Designing a Minibinder for Bifunctional Isochorismate Lyase/Aryl Carrier Protein

The target is bifunctional isochorismate lyase/aryl carrier protein, or a portion of it, with the sequence: MAIPKIKHYELPTDVALARTPLPWKVDANNAALLVHDMQNYFLKPYESTDFVNRIVMNIDVIRQACHRLEIPTFYTAQPGGQAAESRGLLLDFWGAGMPSEGEAQAIVRGLAPVEGKDQVLVKHRYSAFARSDLLDRLRKYQRTQLIICGVYAHIGCLVTATDAFMADIKPFFVSDALGDFSLNHHEMALRHVAHCSGRVLSSADVVFELTE

The starting binder, and first parent, is: MSEEEERRAIRAAKKALGWLRDDPDDPAGAALLEWALKKLAKFPDGFEEMIGELSEEELEILEEFLRRRR

Computed backbone of the complex, before any changes:
């Protein structure tokens, strides 16, 4: 397994970021939710069950608010048992990926997608936009804001935020609803987004703004 | 800092109580209230401070919520 063992760290909830304030607010009429790669395979490396449960809880609070407000909710999930051609360069960095059998592919139990409310997209590369119809779906729903949660903050989540920005979709990067390899990787991702591609905020801020 | 997080959790609790007033079985309201209560438990007087800001109606809704979750 190429993914490192991940030690417990404290989720960053009060991150002082050196940047000019953005006038962006999360808005129920313009937002969509992305639950990025919250699969058992990607969560298994975390040593602390409490750590994973806190991320899951923070995402679920946002998800439940989104369900109530009829905000489009998307998941990404990598398929198991991918052929080498399908994995491309991911094979070189991460190996064969997850198996096709067992519970590895499944979204973590606390966030199981709800039929009729949630849409699951196949994840092909780091960005949720790469080789997917995510942008087309956001445009179909007339959504110009993307709330980004899940793992891992400095890889798929960060690149997804950058792609959203490049498509004029405002990324909202939820500091305590993301997980990473370490606090250092996590904070690097938050700083990167805050400085050049989106707004970093807490899950409490997301819910509060969605309901105003 | 941590005071602002406490204030946000109290506001989230009050919004959740409003949703639960509309529908006591609202899963979004229940999830938000449980989250807010867990967050407030990390502050020395968080629960007591929240209680002091609730209306009589909100208190009744909270008491029923806690009773049903026992």
């Amino acid at each position: 397994m190429a993914i490192p063992k991940i030690k417990h760290y404290e989720l960053p909830t009060d991150v002082a970021l050196a940047r000019t304030p953005l006038p962006w607010k999360v808005d129920a009429n313009n937002a969509a939710l992305l639950v990025h790669d919250m699969q058992n395979y990607f969560l298994k490396p975390y040593e602390s069950t409490d750590f994973v449960n806190r991320i899951v809880m923070n995402i679920d609070v946002i998800r439940q608010a989104c369900h109530r407000l009829e905000i489009p909710t998307f998941y990404t999930a990598q398929p198991g048992g991918q052929a080498a051609e399908s994995r491309g360069l991911l094979l070189d960095f991460w190996g064969a990926g997850m198996p096709s059998e067992g519970e590895a592919q499944a979204i973590v139990r606390g966030l199981a997608p709800v039929e009729g409310k949630d849409q699951v997209l196949v994840k092909h590369r780091y960005s949720a936009f790469a080789r997917s119809d995510l942008l087309d779906r956001l445009r179909k729903y007339q959504r110009t804001q993307l709330i980004i949660c899940g793992v891992y903050a400095h890889i798929g989540c960060l690149v997804t935020a950058t792609d959203a920005f490049m498509a004029d979709i405002k990324p909202f990067f939820v500091s305590d609803a993301l997980g990473d390899f370490s606090l250092n990787h996590h904070e690097m991702a938050l700083r990167h987004v805050a400085h050049c591609s989106g707004r970093v905020l807490s899950s409490a801020d997301v819910v509060f703004e969605l309901t105003e | 800092m941590s005071e602002e997080e406490e204030r946000r959790a109290i506001r989230a609790a009050k919004k959740a109580l409003g949703w639960l007033r509309d529908d006591p079985d609202d899963p979004a309201g229940a999830a938000l209230l449980e989250w807010a209560l867990k967050k407030l438990a990390k502050f020395p007087d968080g629960f007591e401070e929240m209680i002091g800001e609730l209306s009589e109606e909100e208190l009744e809704i909270l008491e029923e919520f806690l009773r049903r979750r026992r």

All structures and binding effects here are computed rather than measured, and they may be mistaken.

With A31Y/L32W installed, the first mutant is predicted to be a far inferior binder. In the parent's second helix, Ala31 rests against the target's Gln64 and Leu32 against its Val207. The mutant cannot be placed reliably on the target. Two large rings may crowd the interface, though either could be responsible.

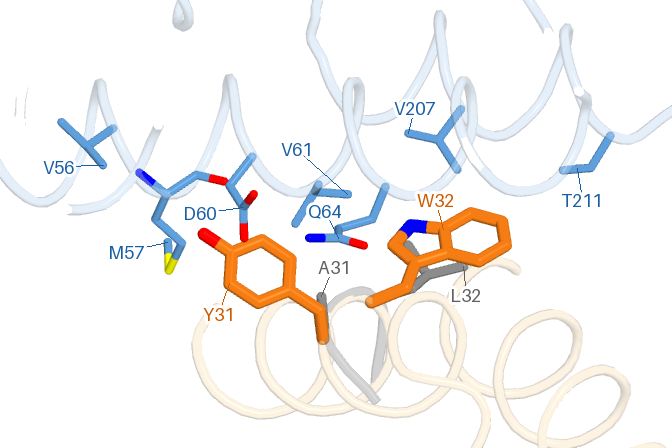
A31Y/L32W, overlaid on the parent's pose near the target's Val61, Gln64 and Val207, with old side chains gray, new ones orange and target residues blue. In every panel, a dashed line is a polar contact in that particular model; some don't hold up in repeat predictions, and the text doesn't count them.

D26E/K42F, compared with the parent, is predicted to preserve affinity. In the binder's loop, Glu26 keeps the salt bridge that Asp26 makes with the target's Arg68 and adds side-chain packing. Phe42 removes a positive charge near the target's Arg54 but only grazes that residue. The binder's Leu32 gains contact with Val61, while its Asp22 loses a salt bridge to Arg68. Gains and losses may cancel, and the parent is retained.

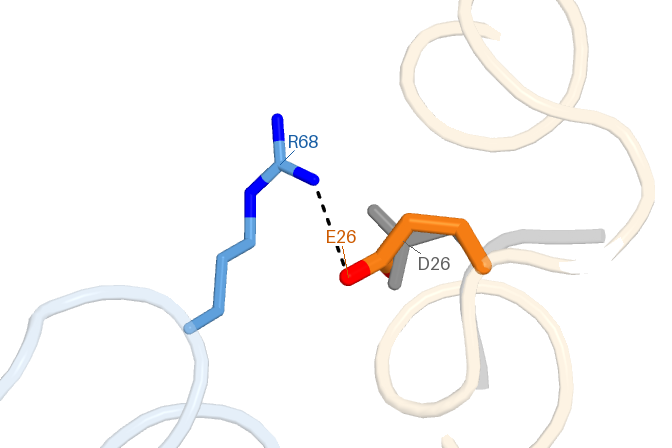
D26E beside the target's Arg68.

As a result of E5Q/L32R, predicted affinity decreases sharply. The binder's Glu5 has no steady target contact, whereas Leu32 meets the target's Val207. No dependable complex emerges. A charge on this nonpolar patch is the likelier cause, although the edits are not separated.

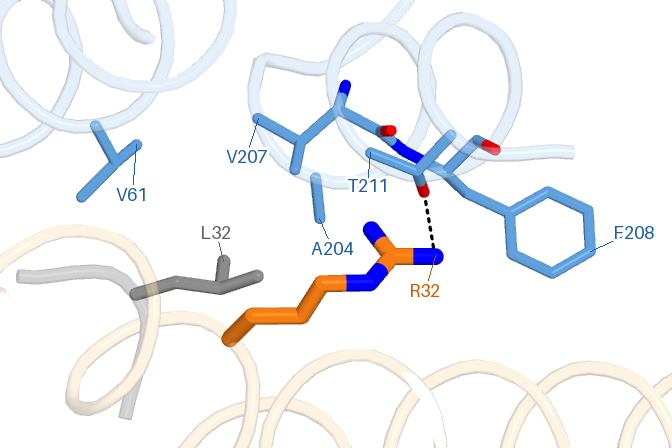
L32R among the target's Val61, Ala204, Val207, Phe208 and Thr211.

A31D, in the binder's second helix, strongly disfavors binding in the model. The alanine's contact with the target's Gln64 gives way to an uncertain binding geometry. A carboxylate here would probably be costly to shield from water, and the target's nearby Asp60 may repel it.

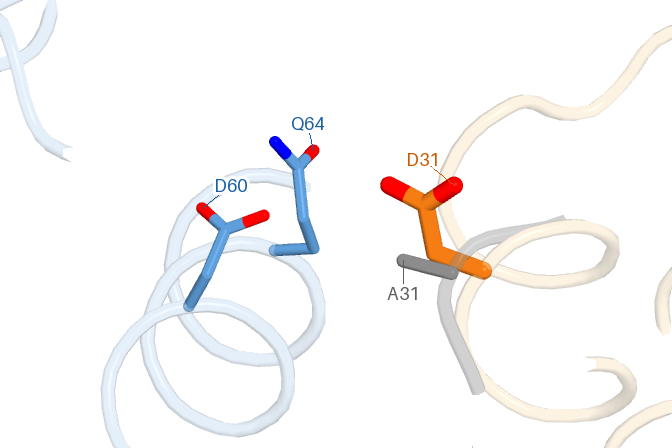
A31D near the target's Asp60 and Gln64.

With A31V/E34M in place, the binder plausibly binds better, according to the prediction. Where Ala31 touches the target's Gln64, Val31 nestles against its Val61 and Ala204. Neither Glu34 nor Met34 contacts the target steadily, so the compact, nonpolar valine is the more likely contributor. This mutant becomes the parent.

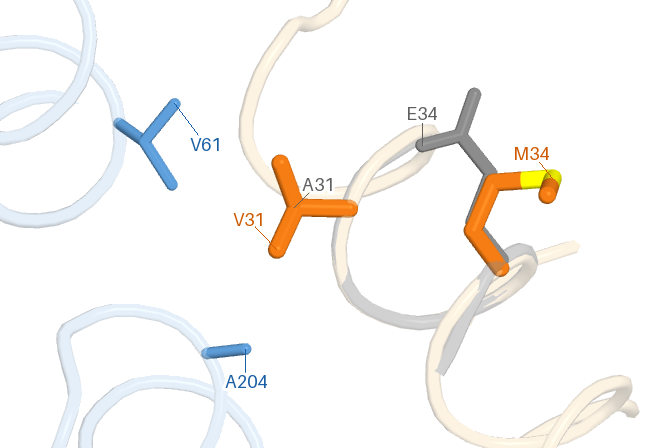
A31V/E34M near the target's Val61 and Ala204, with the old binder overlaid on the new pose.

With E5D/K15T installed, the design is expected to prove a superior binder. Both edits lie in the first helix. Position 5 still has no steady partner, and Thr15 meets the target's Thr211 just as Lys15 does. The contacts do not explain the gain. Both edits are carried forward.

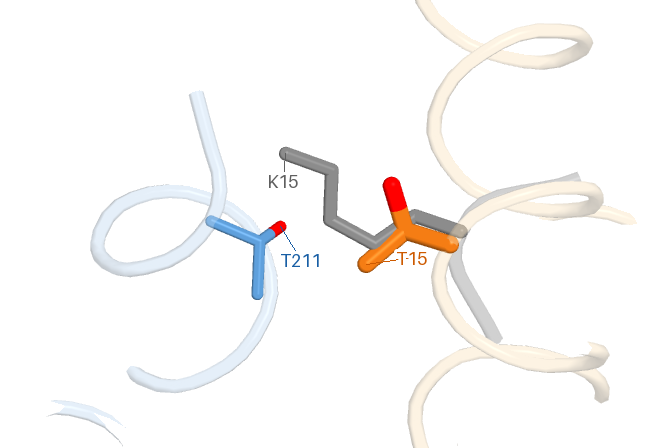
K15T beside the target's Thr211.

D26F is predicted to reduce affinity greatly relative to the new parent. The ring lies against the target's Gln64 and Arg68, but the salt bridge to Arg68 is gone, and the binder's Pro27 and Ala28 lose contact with Gln64. Since glutamate appears tolerated here, this loop position probably needs a negative charge more than extra surface.

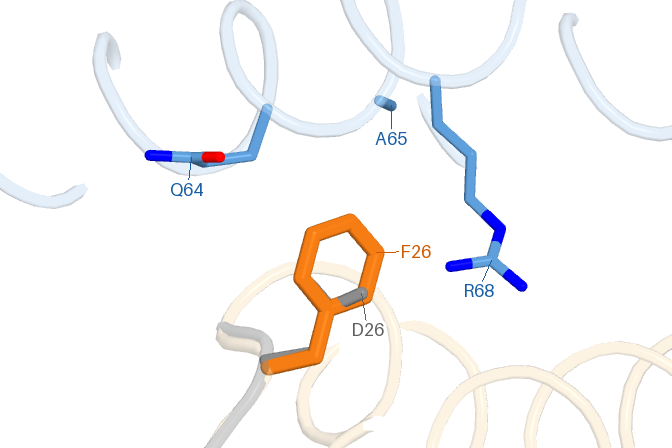
D26F with the target's Gln64, Ala65 and Arg68.

As a result of A28F, computed affinity falls steeply. Ala28, early in the binder's second helix, sits against the target's Gln64 and Ala65, and the mutant has no well-defined bound position. The helices probably approach too closely here to admit a ring.

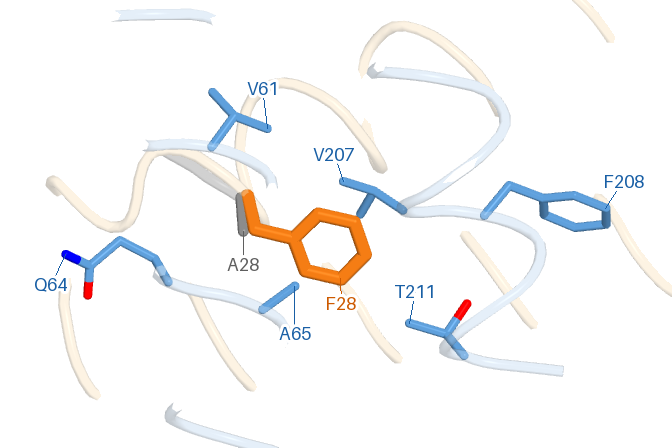
A28F, overlaid on the parent's pose near the target's Gln64, Ala65 and Val207.

W19Y/W35R heavily disfavors binding in the calculation. Trp19, in the binder's first helix, covers the target's Ala65, Arg68 and Thr211. Trp35, in the second, lies against its Ala204 and Phe208 and hydrogen-bonds to Asp205. Replacing both leaves no trustworthy complex. A smaller ring at 19 or a charge at 35 could be the cause.

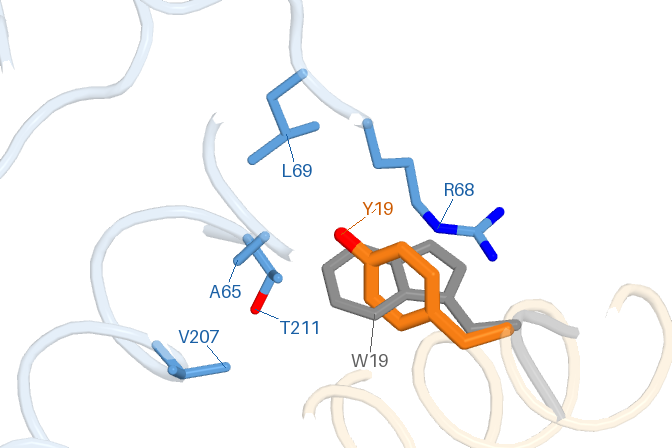
W19Y, overlaid on the parent's pose near the target's Ala65, Arg68 and Thr211.

With A12L/L32N in place, the model suggests that the binder binds much worse. In the parent, Ala12 touches the target's Phe208, and Leu32 spans its Val207, Phe208 and Thr211. The mutant finds no convincing placement. Leucine may crowd the first site, while a polar amide is a poor match for the second.

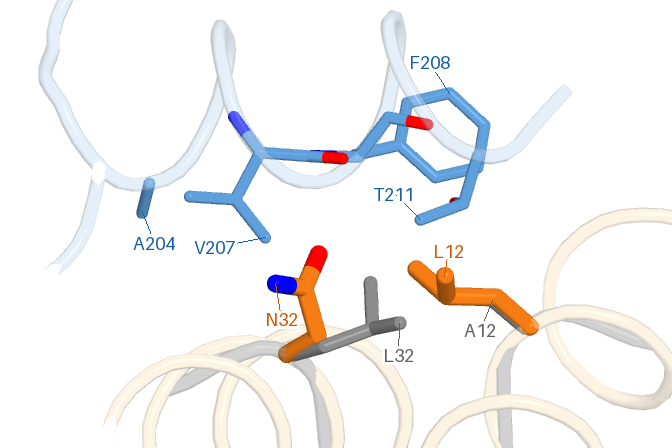
A12L/L32N, overlaid on the parent's pose near the target's Ala204, Val207, Phe208 and Thr211.

With D26E/W35I installed, the mutant is predicted to be an inferior binder. Glu26 again pairs with the target's Arg68. Ile35 keeps the tryptophan's contacts with Ala204 and Phe208 but cannot hydrogen-bond to Asp205. The binder's Lys39 reaches Phe208, while its Arg8 leaves that ring and its Val31 leaves Ala204. Because D26E appeared in a neutral mutant earlier, suspicion falls on Ile35 and the missing hydrogen bond.

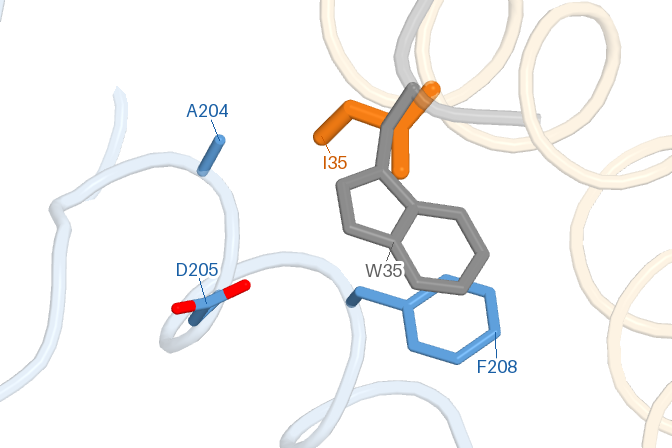
W35I with the target's Ala204, Asp205 and Phe208.

R8E/L32I, compared with the parent, is expected to reduce affinity. Reversing the charge at position 8 in the first helix gains a salt bridge to the target's Lys25, but forfeits the one to Glu212 and puts an acid near both Glu209 and Glu212. Ile32 keeps Val207 but no longer reaches Phe208 or Thr211. The binder shifts, and its Arg11 picks up Glu212 while its Ala28 and Val31 lose contacts. Repulsion and poorer packing may both contribute.

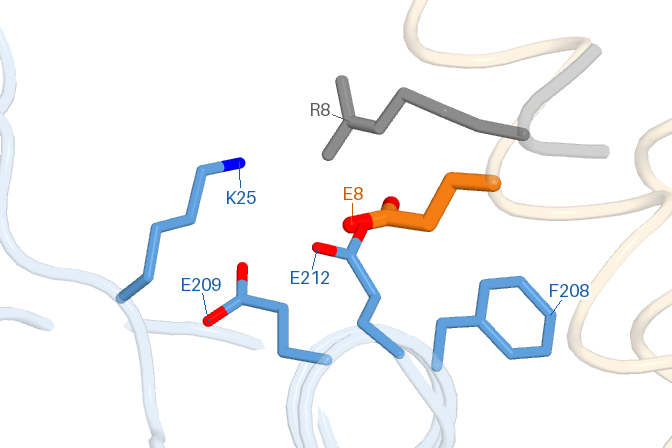
R8E among the target's Lys25, Phe208, Glu209 and Glu212.

As a result of R8I/W19F, modelled affinity drops drastically. Isoleucine cannot replace the salt bridge from Arg8 to the target's Glu212, and phenylalanine offers less surface than Trp19 to the target's Ala65, Arg68 and Thr211. The bound arrangement becomes uncertain, and either change might account for that.

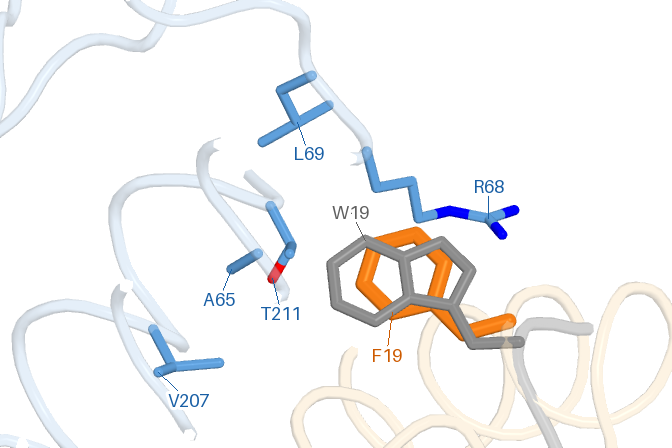
W19F near the target's Ala65, Arg68, Leu69, Val207 and Thr211.

W19M/P27M is computed to disfavor binding strongly. It replaces the broad indole with a flexible chain and removes Pro27, which touches the target's Gln64 at the start of the binder's second helix. Again no credible complex forms. Every Trp19 replacement has fared this way, suggesting that the large ring matters, although each came with another edit.

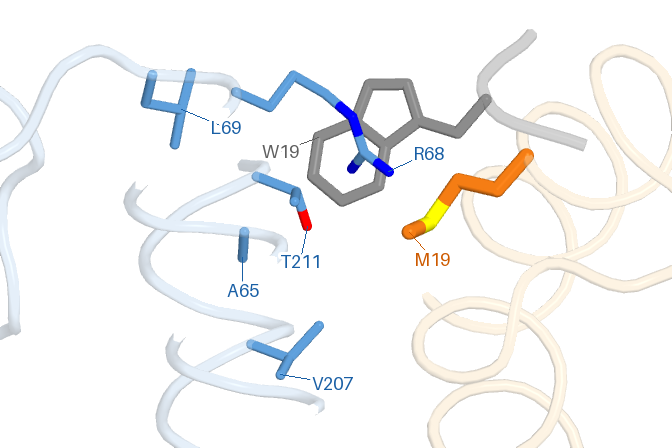
W19M near the target's Ala65, Arg68, Leu69, Val207 and Thr211.

With D22Y/V31T in place, the binder plausibly binds far more weakly, by the model's estimate. Tyr22, in the first helix, only brushes the target's Arg68, with which Asp22 forms a salt bridge. Thr31 keeps the valine's contacts with the target's Val61 and Ala204 but brings a hydroxyl to a nonpolar spot. Both changes could be costly.

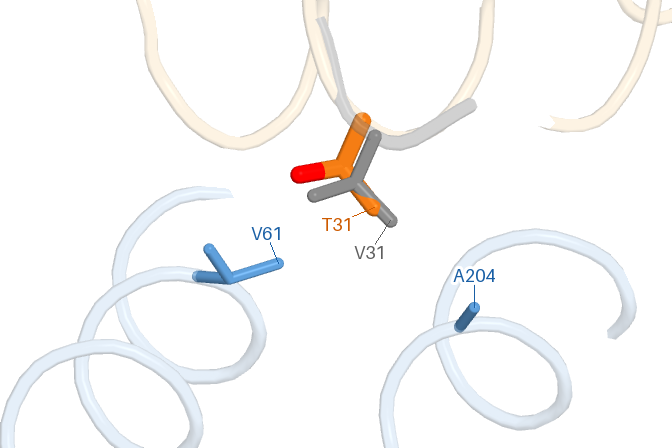
V31T beside the target's Val61 and Ala204.

With W35Q installed, the design is predicted to be a superior binder. Gln35 keeps both the contacts with the target's Ala204 and Phe208 and the hydrogen bond to Asp205. The binder's Ala9 and Lys39 now reach Phe208 and its Arg8 settles against Glu212, although Pro27 draws away from Gln64. The slimmer side chain may let the helices close around Phe208 while still donating the hydrogen bond that isoleucine cannot. This mutant becomes the parent.

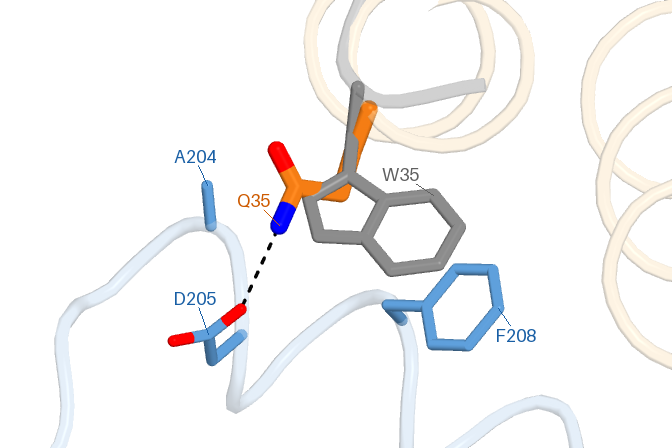
W35Q with the target's Ala204, Asp205 and Phe208.

A12L/P27A is predicted to reduce affinity severely against this parent. Leu12 extends the alanine's contact with the target's Phe208 to Ala204 and Val207, while Ala27 gives up the proline's marginal contacts. The binder shifts, its Arg8 trading Glu212 for Asp205 and its Ala9 leaving Phe208. The leucine may wedge the binder out of position, though losing the proline could also alter the start of the second helix.

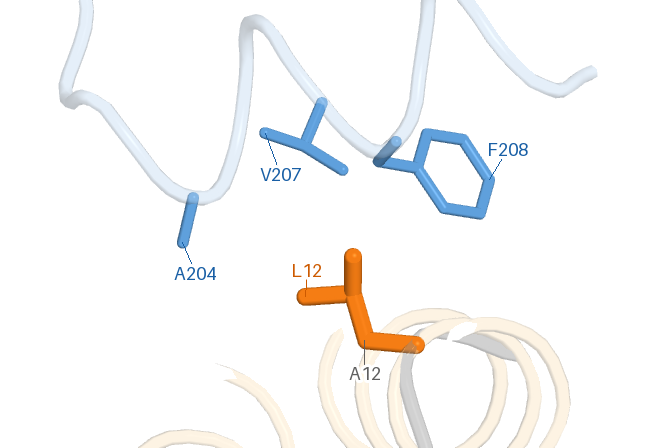
A12L near the target's Ala204, Val207 and Phe208, with the old binder overlaid on the new pose.

As a result of D22H/L32Q, expected affinity decreases greatly. His22 lacks the negative charge that pairs with the target's Arg68, and Gln32 offers a polar amide to its Val207, Phe208 and Thr211. The mutant cannot be positioned with any assurance, perhaps because both interactions suffer.

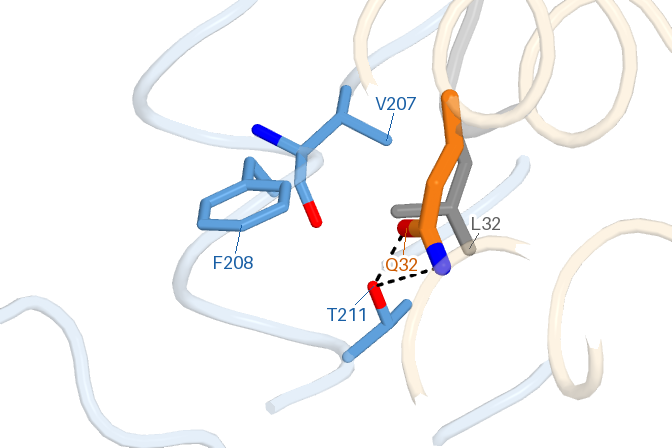
L32Q near the target's Val207, Phe208 and Thr211.

The best design overall is therefore the W35Q mutant, which carries E5D/K15T/A31V/E34M/W35Q and is predicted to bind far better than the starting design, through a confidently modelled interface. Its sequence is: MSEEDERRAIRAAKTALGWLRDDPDDPAGAVLLMQALKKLAKFPDGFEEMIGELSEEELEILEEFLRRRR

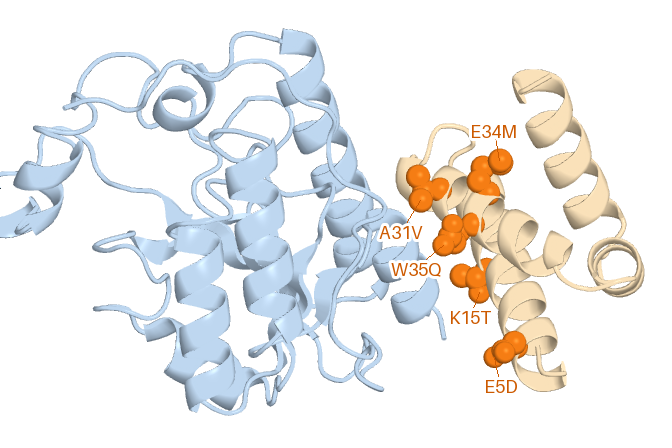
The final complex, with the target pale blue, the binder pale orange and side chains that differ from the start as orange spheres.

Against this target, the predictions favor a closely fitted nonpolar core with complementary charges at its edges. The core has the binder's Trp19 over the target's Ala65, Arg68, Leu69 and Thr211, its Leu32 across Val207, Phe208 and Thr211, and its Val31 against Val61 and Ala204. Small side chains are favored at binder position 28, facing Gln64 and Ala65, and probably at 12, facing Phe208. Position 35 does best with a slim hydrogen-bond donor, glutamine, for the target's Asp205. At the edges, the binder's Asp22 and Asp26 pair with Arg68, its Arg8 and Arg11 pair with Glu212, and its Thr15 rests on Thr211.

The predictions disfavor bulk at binder positions 12, 28 and 31, polar or charged groups at 31 and 32, reshaping Leu32, shrinking Trp19, and giving up the charges at 8, 22 and 26. Single edits support the preferences at 26, 28, 31 and 35, while the others are inferred from paired edits and modelled contacts.